The surface that the binder covers is a long, largely hydrophobic stretch of helices on a phasin domain-containing protein from Palleronia caenipelagi. The binder, a 72-residue miniprotein, lays two helices along it. All structures and statements about binding here come from computation, not from experiment.

Target sequence: MAATAKKVETKVENAAEKVENKVEKLADRASANLNAATNEARTFASLYTTALRSFAEGVIEVDKLILSKLSNTASETVQQGQQILKARDVKTAIAMTAISTQSALDRNVSDTKEVLDLANARLQESLEPFKTYA

Starting binder: MSEFDRLIDAYFPANNAFNGFYLLLVKALYRKAEEEGNKEEIEEVEEMMRELLKMMRESRRESLELIEEFMR

Backbone model:
């Protein structure tokens, strides 16, 4: 889990850096070309850069939420398992297992909704600079 | 959307892998019931296994529907 999570974090950071480098090159070439039309190109390049930065930050936030949810699920799963294994008899353990599994499955669906809601919110936030430009 | 899609594609299998832990608990309960020789408890664990597998399939399907809607 920790190695997979770290690999995902690295991939996200690399993708964000690659995007920023491409935008910087585009802005540099526009600046080299000119003048009044250049001012509008610089404004658009700035908005585009802001949107991409916001997008990259949103991807990082979603990644952090995912890692947090998986970590919490792992911890709670271990804790529930330990409590079930301490049960006095099999009948009690059966009841505890049924309750814990239902709760975990409900949490899986709820956590999935939370991750998707954040992803959508961050995507919409990355589009905000273009709303004020128009 | 490709970066969010990639994160969610990694998230979904990882989130579902924890279901296997509960199946291991049920197997431990089955073994305990066998050691005690209690046919009633064995039947209860078998019924619980069937019910848990059904619940796991339904939970997986619900999550997949949410993800498919997001990626649309």
């Amino acid at each position: 889990m920790a190695a997979t999570a770290k690999k995902v974090e690295t991939k996200v950071e690399n993708a964000a850096e690659k995007v920023e480098n491409k935008v910087e090159k585009l802005a540099d070439r526009a600046s080299a070309n000119l003048n009044a039309a250049t001012n509008e190109a610089r404004t658009f390049a700035s908005l585009y850069t802001t949107a991409l930065r916001s997008f990259a930050e949103g991807v990082i936030e979603v990644d952090k939420l995912i890692l947090s949810k998986l970590s919490n699920t792992a911890s709670e799963t271990v804790q529930q398992g330990q409590q079930i294994l301490k049960a006095r008899d099999v009948k009690t353990a059966i009841a505890m297992t049924a309750i814990s599994t239902q709760s975990a499955l409900d949490r899986n669906v709820s956590d999935t909704k939370e991750v998707l809601d954040l992803a959508n919110a961050r995507l919409q936030e990355s589009l905000e600079p273009f709303k004020t430009y128009a | 959307m490709s970066e969010f899609d990639r994160l969610i594609d990694a998230y979904f299998p990882a989130n579902n892998a924890f279901n296997g832990f509960y199946l291991l608990l049920v197997k431990a309960l089955y073994r305990k019931a066998e050691e005690e020789g209690n046919k009633e408890e064995i039947e209860e664990v078998e019924e619980m296994m069937r019910e848990l597998l059904k619940m796991m399939r339904e939970s997986r399907r619900e999550s997949l529907e949410l993800i498919e809607e997001f990626m649309r």

Each mutant carries one change to the binder and is compared with the current lead, which at first is the starting design.

## S63L in helix 2

Binder S63 only grazes target N108, V109 and T112. With leucine in its place, the mutant is predicted to bind much more weakly. The model yields no reliable arrangement of the complex, but a branched, nonpolar side chain may fit poorly beside the polar N108 and T112.

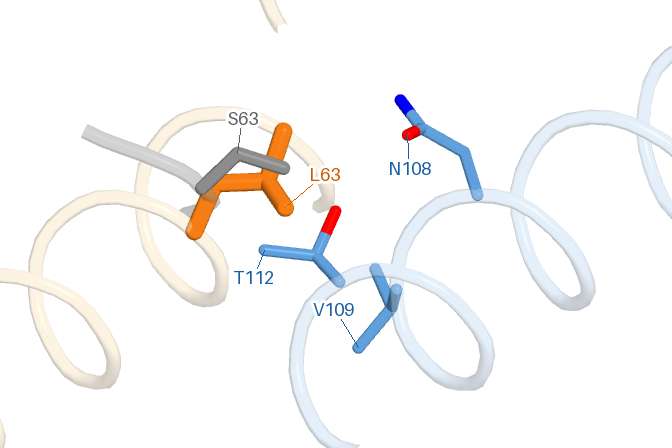
S63L beside target N108, V109 and T112, with the old side chain gray, the new one orange and target residues blue. These views use one predicted model apiece and draw its polar contacts as dashes; only those that persist from model to model count as bonds in the text.

## E3D in helix 1

E3D shortens a side chain that rests against target V59. Predicted affinity is far lower, and the binder's placement becomes uncertain. Since the charge is unchanged, the reach of glutamate or its greater preference for helices may matter.

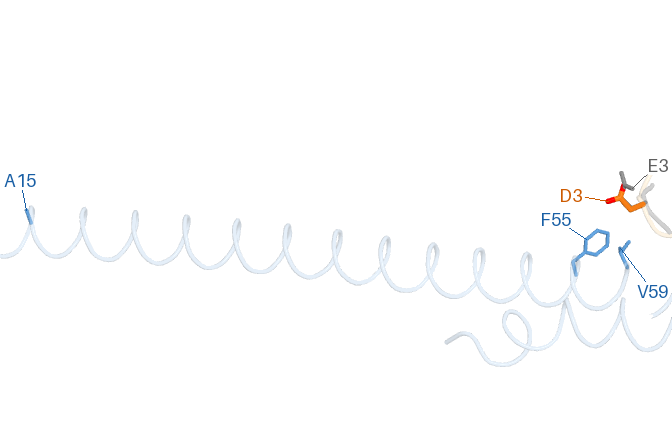
E3D with target A15, F55 and V59.

## N15Y in helix 1

Binder N15, which lies against target N108, becomes tyrosine. This change is expected to reduce affinity sharply. No dependable pose emerges; possibly the ring is too large for a site occupied by a small amide.

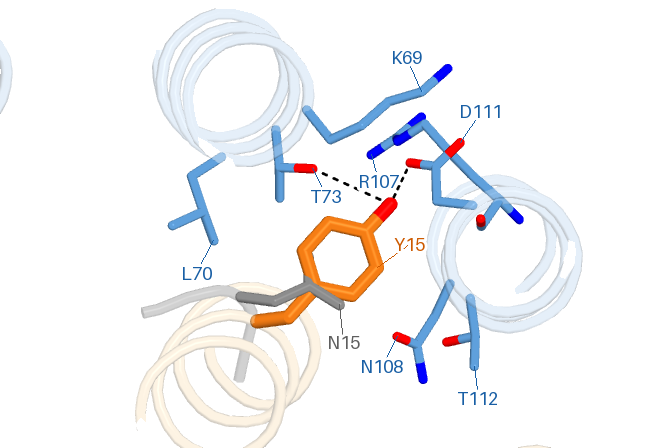
N15Y among target K69, L70, T73, R107, N108, D111 and T112.

## E41Q in helix 2

E41Q removes the charge from a residue touching target V90. Predicted affinity is essentially unchanged, and the change is not kept. Glutamine makes the same contact, which suggests that it does not depend on charge.

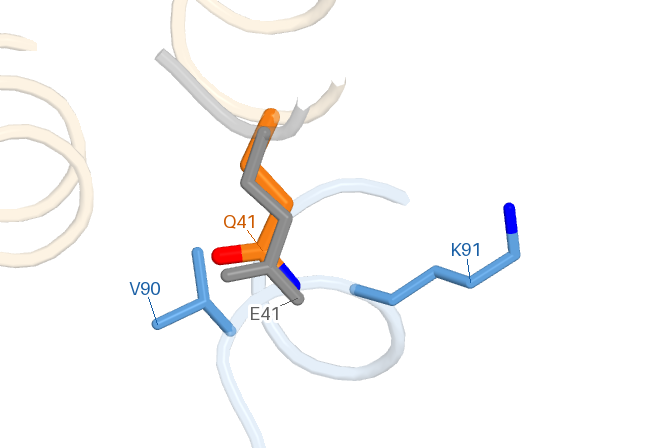
E41Q near target V90 and K91.

## M56F in helix 2

Phenylalanine replaces binder M56, which meets target L105. The mutant is predicted to bind more weakly. Its pose is uncertain, though a rigid ring may adapt to the leucine less readily than flexible methionine does.

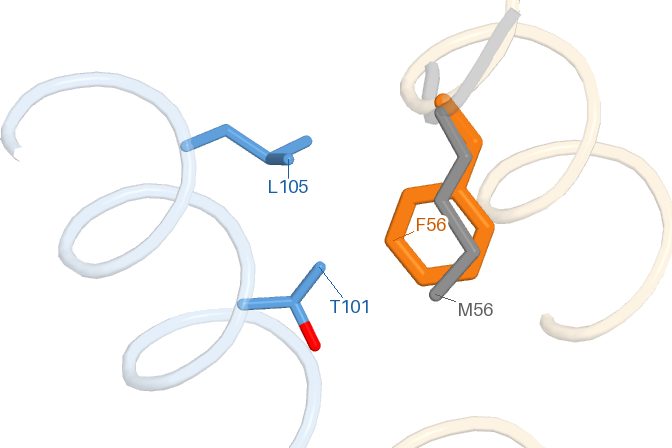
M56F with target T101 and L105.

## F4Y in helix 1

Binder F4 sits among target F55, G58, V59, V62 and A119, and F4Y adds a hydroxyl to its ring. The change is expected to enhance affinity, and this mutant becomes the current lead. Y4 retains all those neighbors, reaches target L123 and forms a hydrogen bond to the backbone of V59. The gain plausibly comes from adding a polar anchor while preserving the aromatic packing.

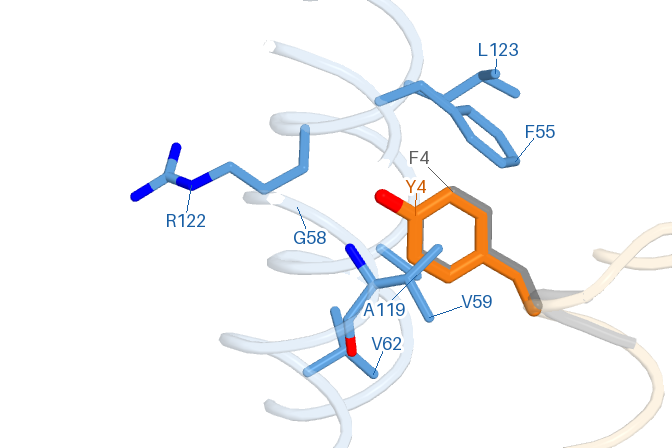
F4Y among target F55, G58, V59, V62, A119, R122 and L123.

## Y11H in helix 1

Binder Y11 contacts target I66, L70 and T112 and hydrogen-bonds to the T112 backbone. With histidine here, predicted affinity falls far below that of the current lead. The complex cannot be modelled with confidence, but a smaller, more polar ring probably covers the isoleucine and leucine poorly.

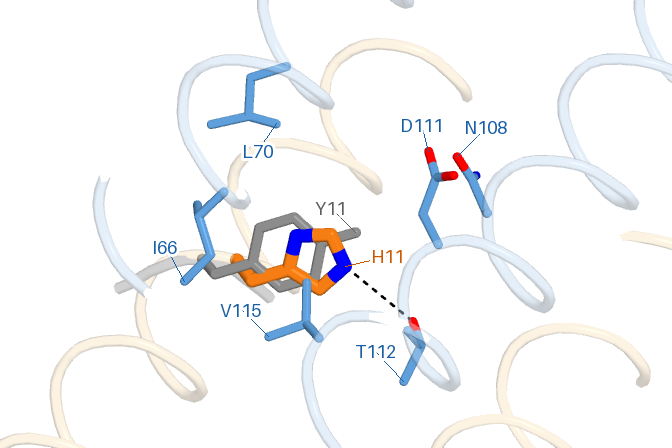
Y11H among target I66, L70, N108, D111, T112 and V115.

## S59Y in helix 2

S59Y puts a large aromatic residue where a serine touches target L105. The resulting binder is predicted to bind much more weakly and has no well-defined placement. Crowding between the helices is a plausible cause.

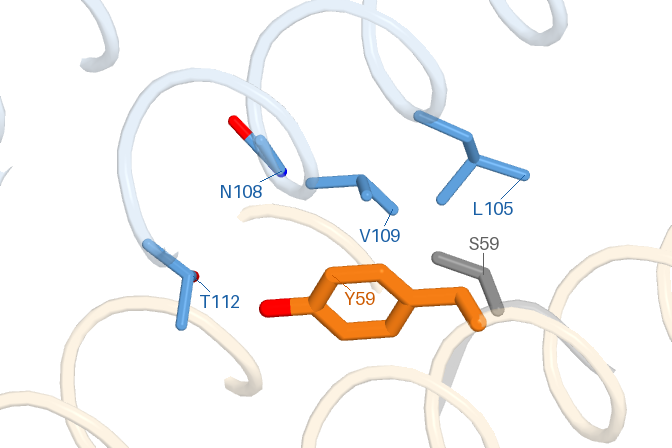
S59Y beside target L105, N108, V109 and T112.

## Y11F in helix 1

Y11F removes the hydroxyl from the ring that touches target I66, L70 and T112, at a position that also hydrogen-bonds to the T112 backbone. This mutant is predicted to bind more tightly and takes over as the current lead, carrying both F4Y and Y11F.

F11 loses the hydrogen bond but keeps the three packing partners and adds target D111 and V115. Nearby, binder N15 gains a hydrogen bond to the backbone of target N108. Taken with the histidine result, this suggests that the site prefers a large nonpolar ring. Burying a hydroxyl costs its interactions with water, and here one hydrogen bond may not repay that cost.

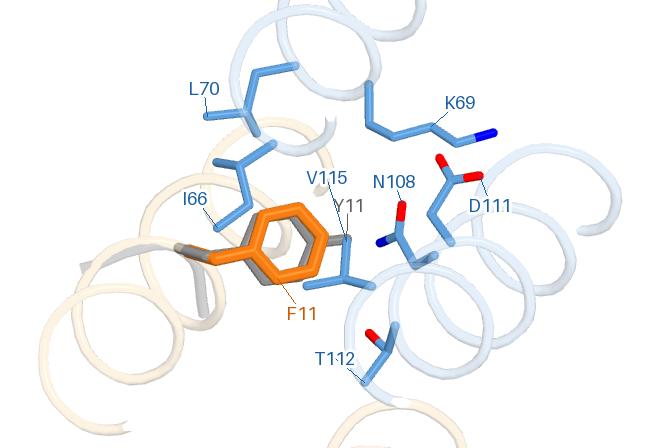
Y11F among target I66, K69, L70, N108, D111, T112 and V115.

## K32R in helix 1

Binder K32, in contact with target V90, is exchanged for arginine. Predicted affinity stays about level, so the current lead stands. R32 hydrogen-bonds to the backbones of target A87 and R88 and touches D89 and V90, while binder L25 picks up target G81 and L85. These extra contacts bring no evident benefit, perhaps because water competes for the hydrogen bonds at this end of the interface.

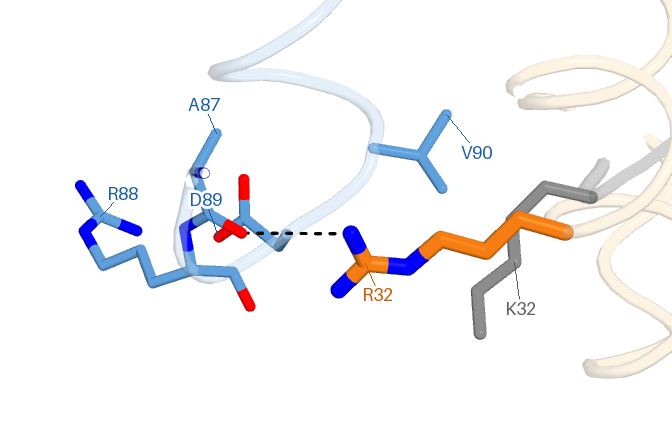
K32R with target A87, R88, D89 and V90.

## E3R in helix 1

In the current lead, binder E3 lies against target F55 and V59, and E3R reverses its charge. A large reduction in affinity is expected. There is no trustworthy pose, and these nonpolar neighbors do not explain the result. Both aspartate and arginine may be poorer than glutamate at supporting the start of the helix, where negative charge and helical preference each help.

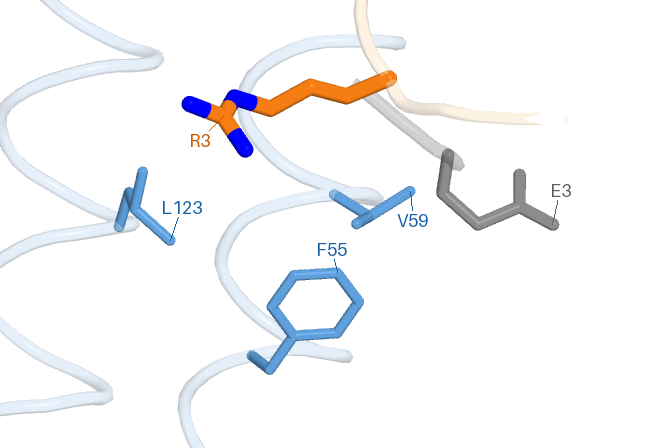
E3R laid onto the earlier design's pose, with target F55, V59 and L123.

## F18N in helix 1

F18N replaces a ring lying on target T73 and A74 with a small amide. The mutant is predicted to bind far more weakly. N18 still touches T73 and forms a hydrogen bond to target T77, but loses A74. Elsewhere, binder N19 loses its hydrogen bond to target N108, and binder M55 parts from target Q102 and L105. The ring therefore seems to help seat both helices, a role that one new hydrogen bond cannot fill.

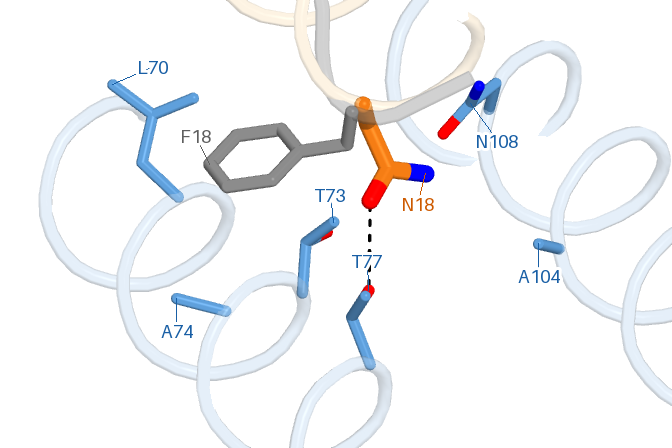
F18N among target L70, T73, A74, T77, A104 and N108.

## L52A in helix 2

Binder L52, which rests on target T101, is trimmed to alanine. Predicted affinity is much lower. A52 scarcely reaches T101, and farther along the helix binder I67 loses contact with target L116. Removing the leucine probably leaves a gap that loosens the fit of helix 2.

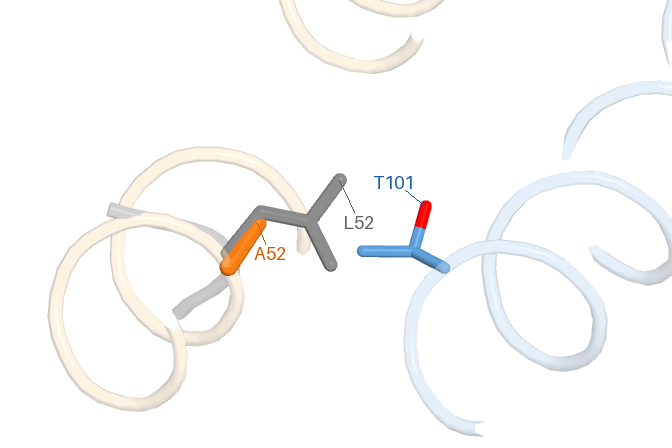
L52A opposite target T101.

## E44A in helix 2

In the current lead, binder E44 forms a salt bridge with target K91. Substituting alanine is expected to reduce affinity greatly. The pose is no longer reliable, and since alanine cannot pair with lysine, loss of the bridge is a likely contributor.

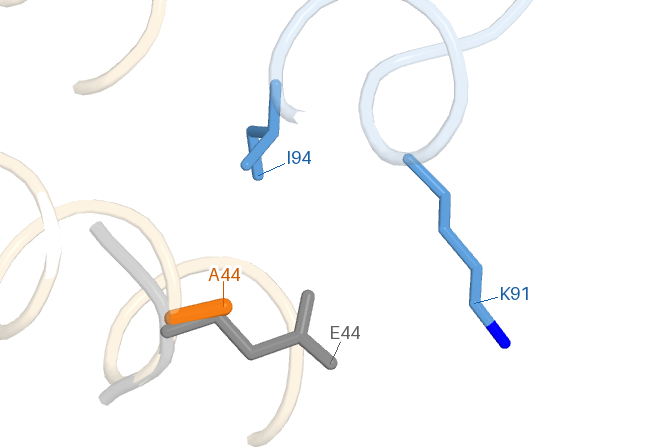
E44A near target K91 and I94.

## A14T in helix 1

A14T enlarges a small residue that sits against target L70. The mutant is predicted to bind much more weakly, with no convincing placement on the target. Threonine's polar, branched side chain may crowd the leucine, and it also suits a helix less well than alanine.

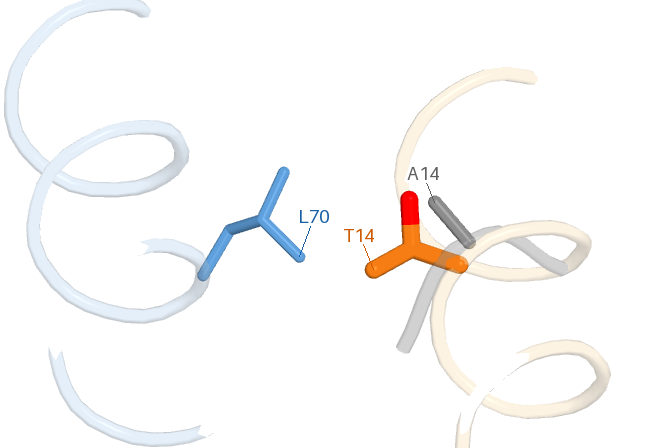
A14T opposite target L70.

## S63Q in helix 2

Binder S63 touches target T112 in the current lead and now becomes glutamine. Predicted affinity hardly moves, and serine is retained. Q63 contacts target N108, V109 and T112 and hydrogen-bonds to T112. Size alone is thus unlikely to explain the leucine result, although that mutant was made from the starting design. The site may accept flexible polar groups more readily than branched hydrophobic ones.

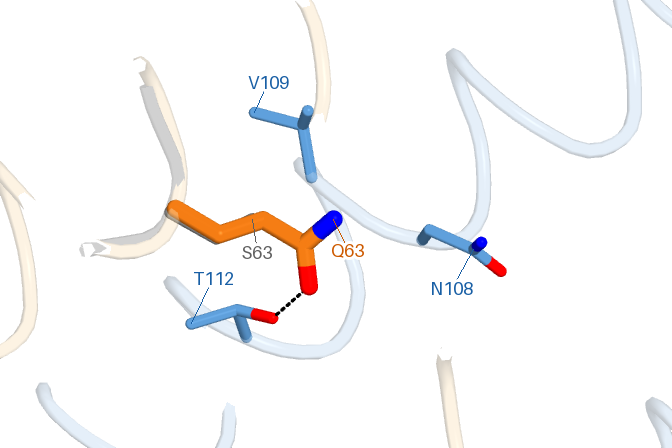
S63Q beside target N108, V109 and T112.

## A14G in helix 1

A14G removes the methyl group with which the binder touches target L70. Predicted affinity drops steeply, and the model leaves the complex unresolved. Glycine offers no side chain for packing and, like threonine, favors helices less than alanine does. Both results are consistent with a close fit on a firm helix.

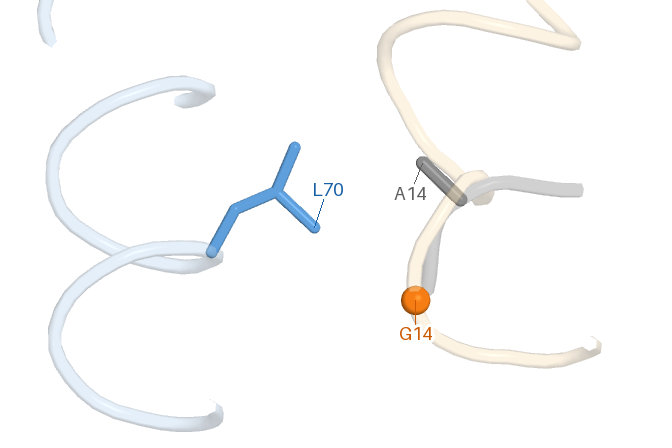
A14G laid onto the earlier design's pose, with target L70.

## E62Q in helix 2

E62Q neutralizes a residue lying against target V109. The mutant is predicted to bind about as tightly as the current lead and is not adopted. Q62 keeps the V109 contact, while a distant salt bridge between binder E40 and target K91 disappears. Neither that bridge nor the charge at position 62 appears essential.

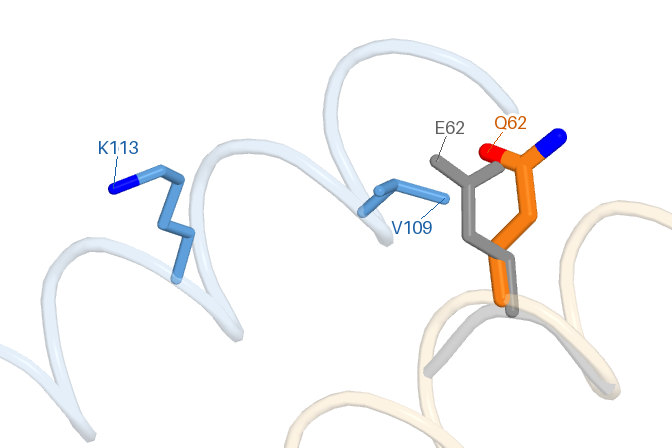
E62Q with target V109 and K113.

## What the target asks of a binder

The best design overall carries F4Y and Y11F. Its interface is modelled with confidence, and it is predicted to bind much more tightly than the starting design.

Final binder: MSEYDRLIDAFFPANNAFNGFYLLLVKALYRKAEEEGNKEEIEEVEEMMRELLKMMRESRRESLELIEEFMR

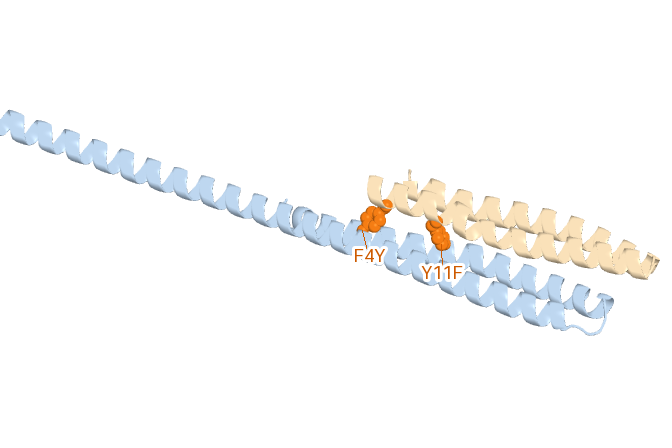
The final complex, with the target pale blue, the binder pale orange and the side chains that differ from the start as orange spheres.

The predictions favor a row of aromatic residues along binder helix 1, each matched to its surroundings. Position 4 is best served by tyrosine, which packs among target F55, V59, V62 and L123 and bonds to the V59 backbone. Position 11 prefers phenylalanine against target I66, L70 and V115, and position 18 favors keeping its ring over target T73 and A74. Between these rings, the models favor alanine at 14 and a compact asparagine at 15. Glutamate is preferred at 3, for reasons the contacts leave open.

On helix 2, the predictions favor leucine at 52 against target T101, flexible methionine at 56 and small serine at 59 against target L105, and glutamate at 44 to pair with target K91. Position 63 accepts serine or glutamine, while conservative changes at 32, 41 and 62 make little predicted difference.

The changes to avoid, by the same predictions, are aromatic rings at 15, 56 or 59, leucine at 63, smaller or polar replacements at 11, 18 and 52, threonine or glycine at 14, and removal of the glutamate at 3 or 44. An extra hydrogen bond does not by itself raise predicted affinity on this surface, and the models favor keeping close hydrophobic packing first.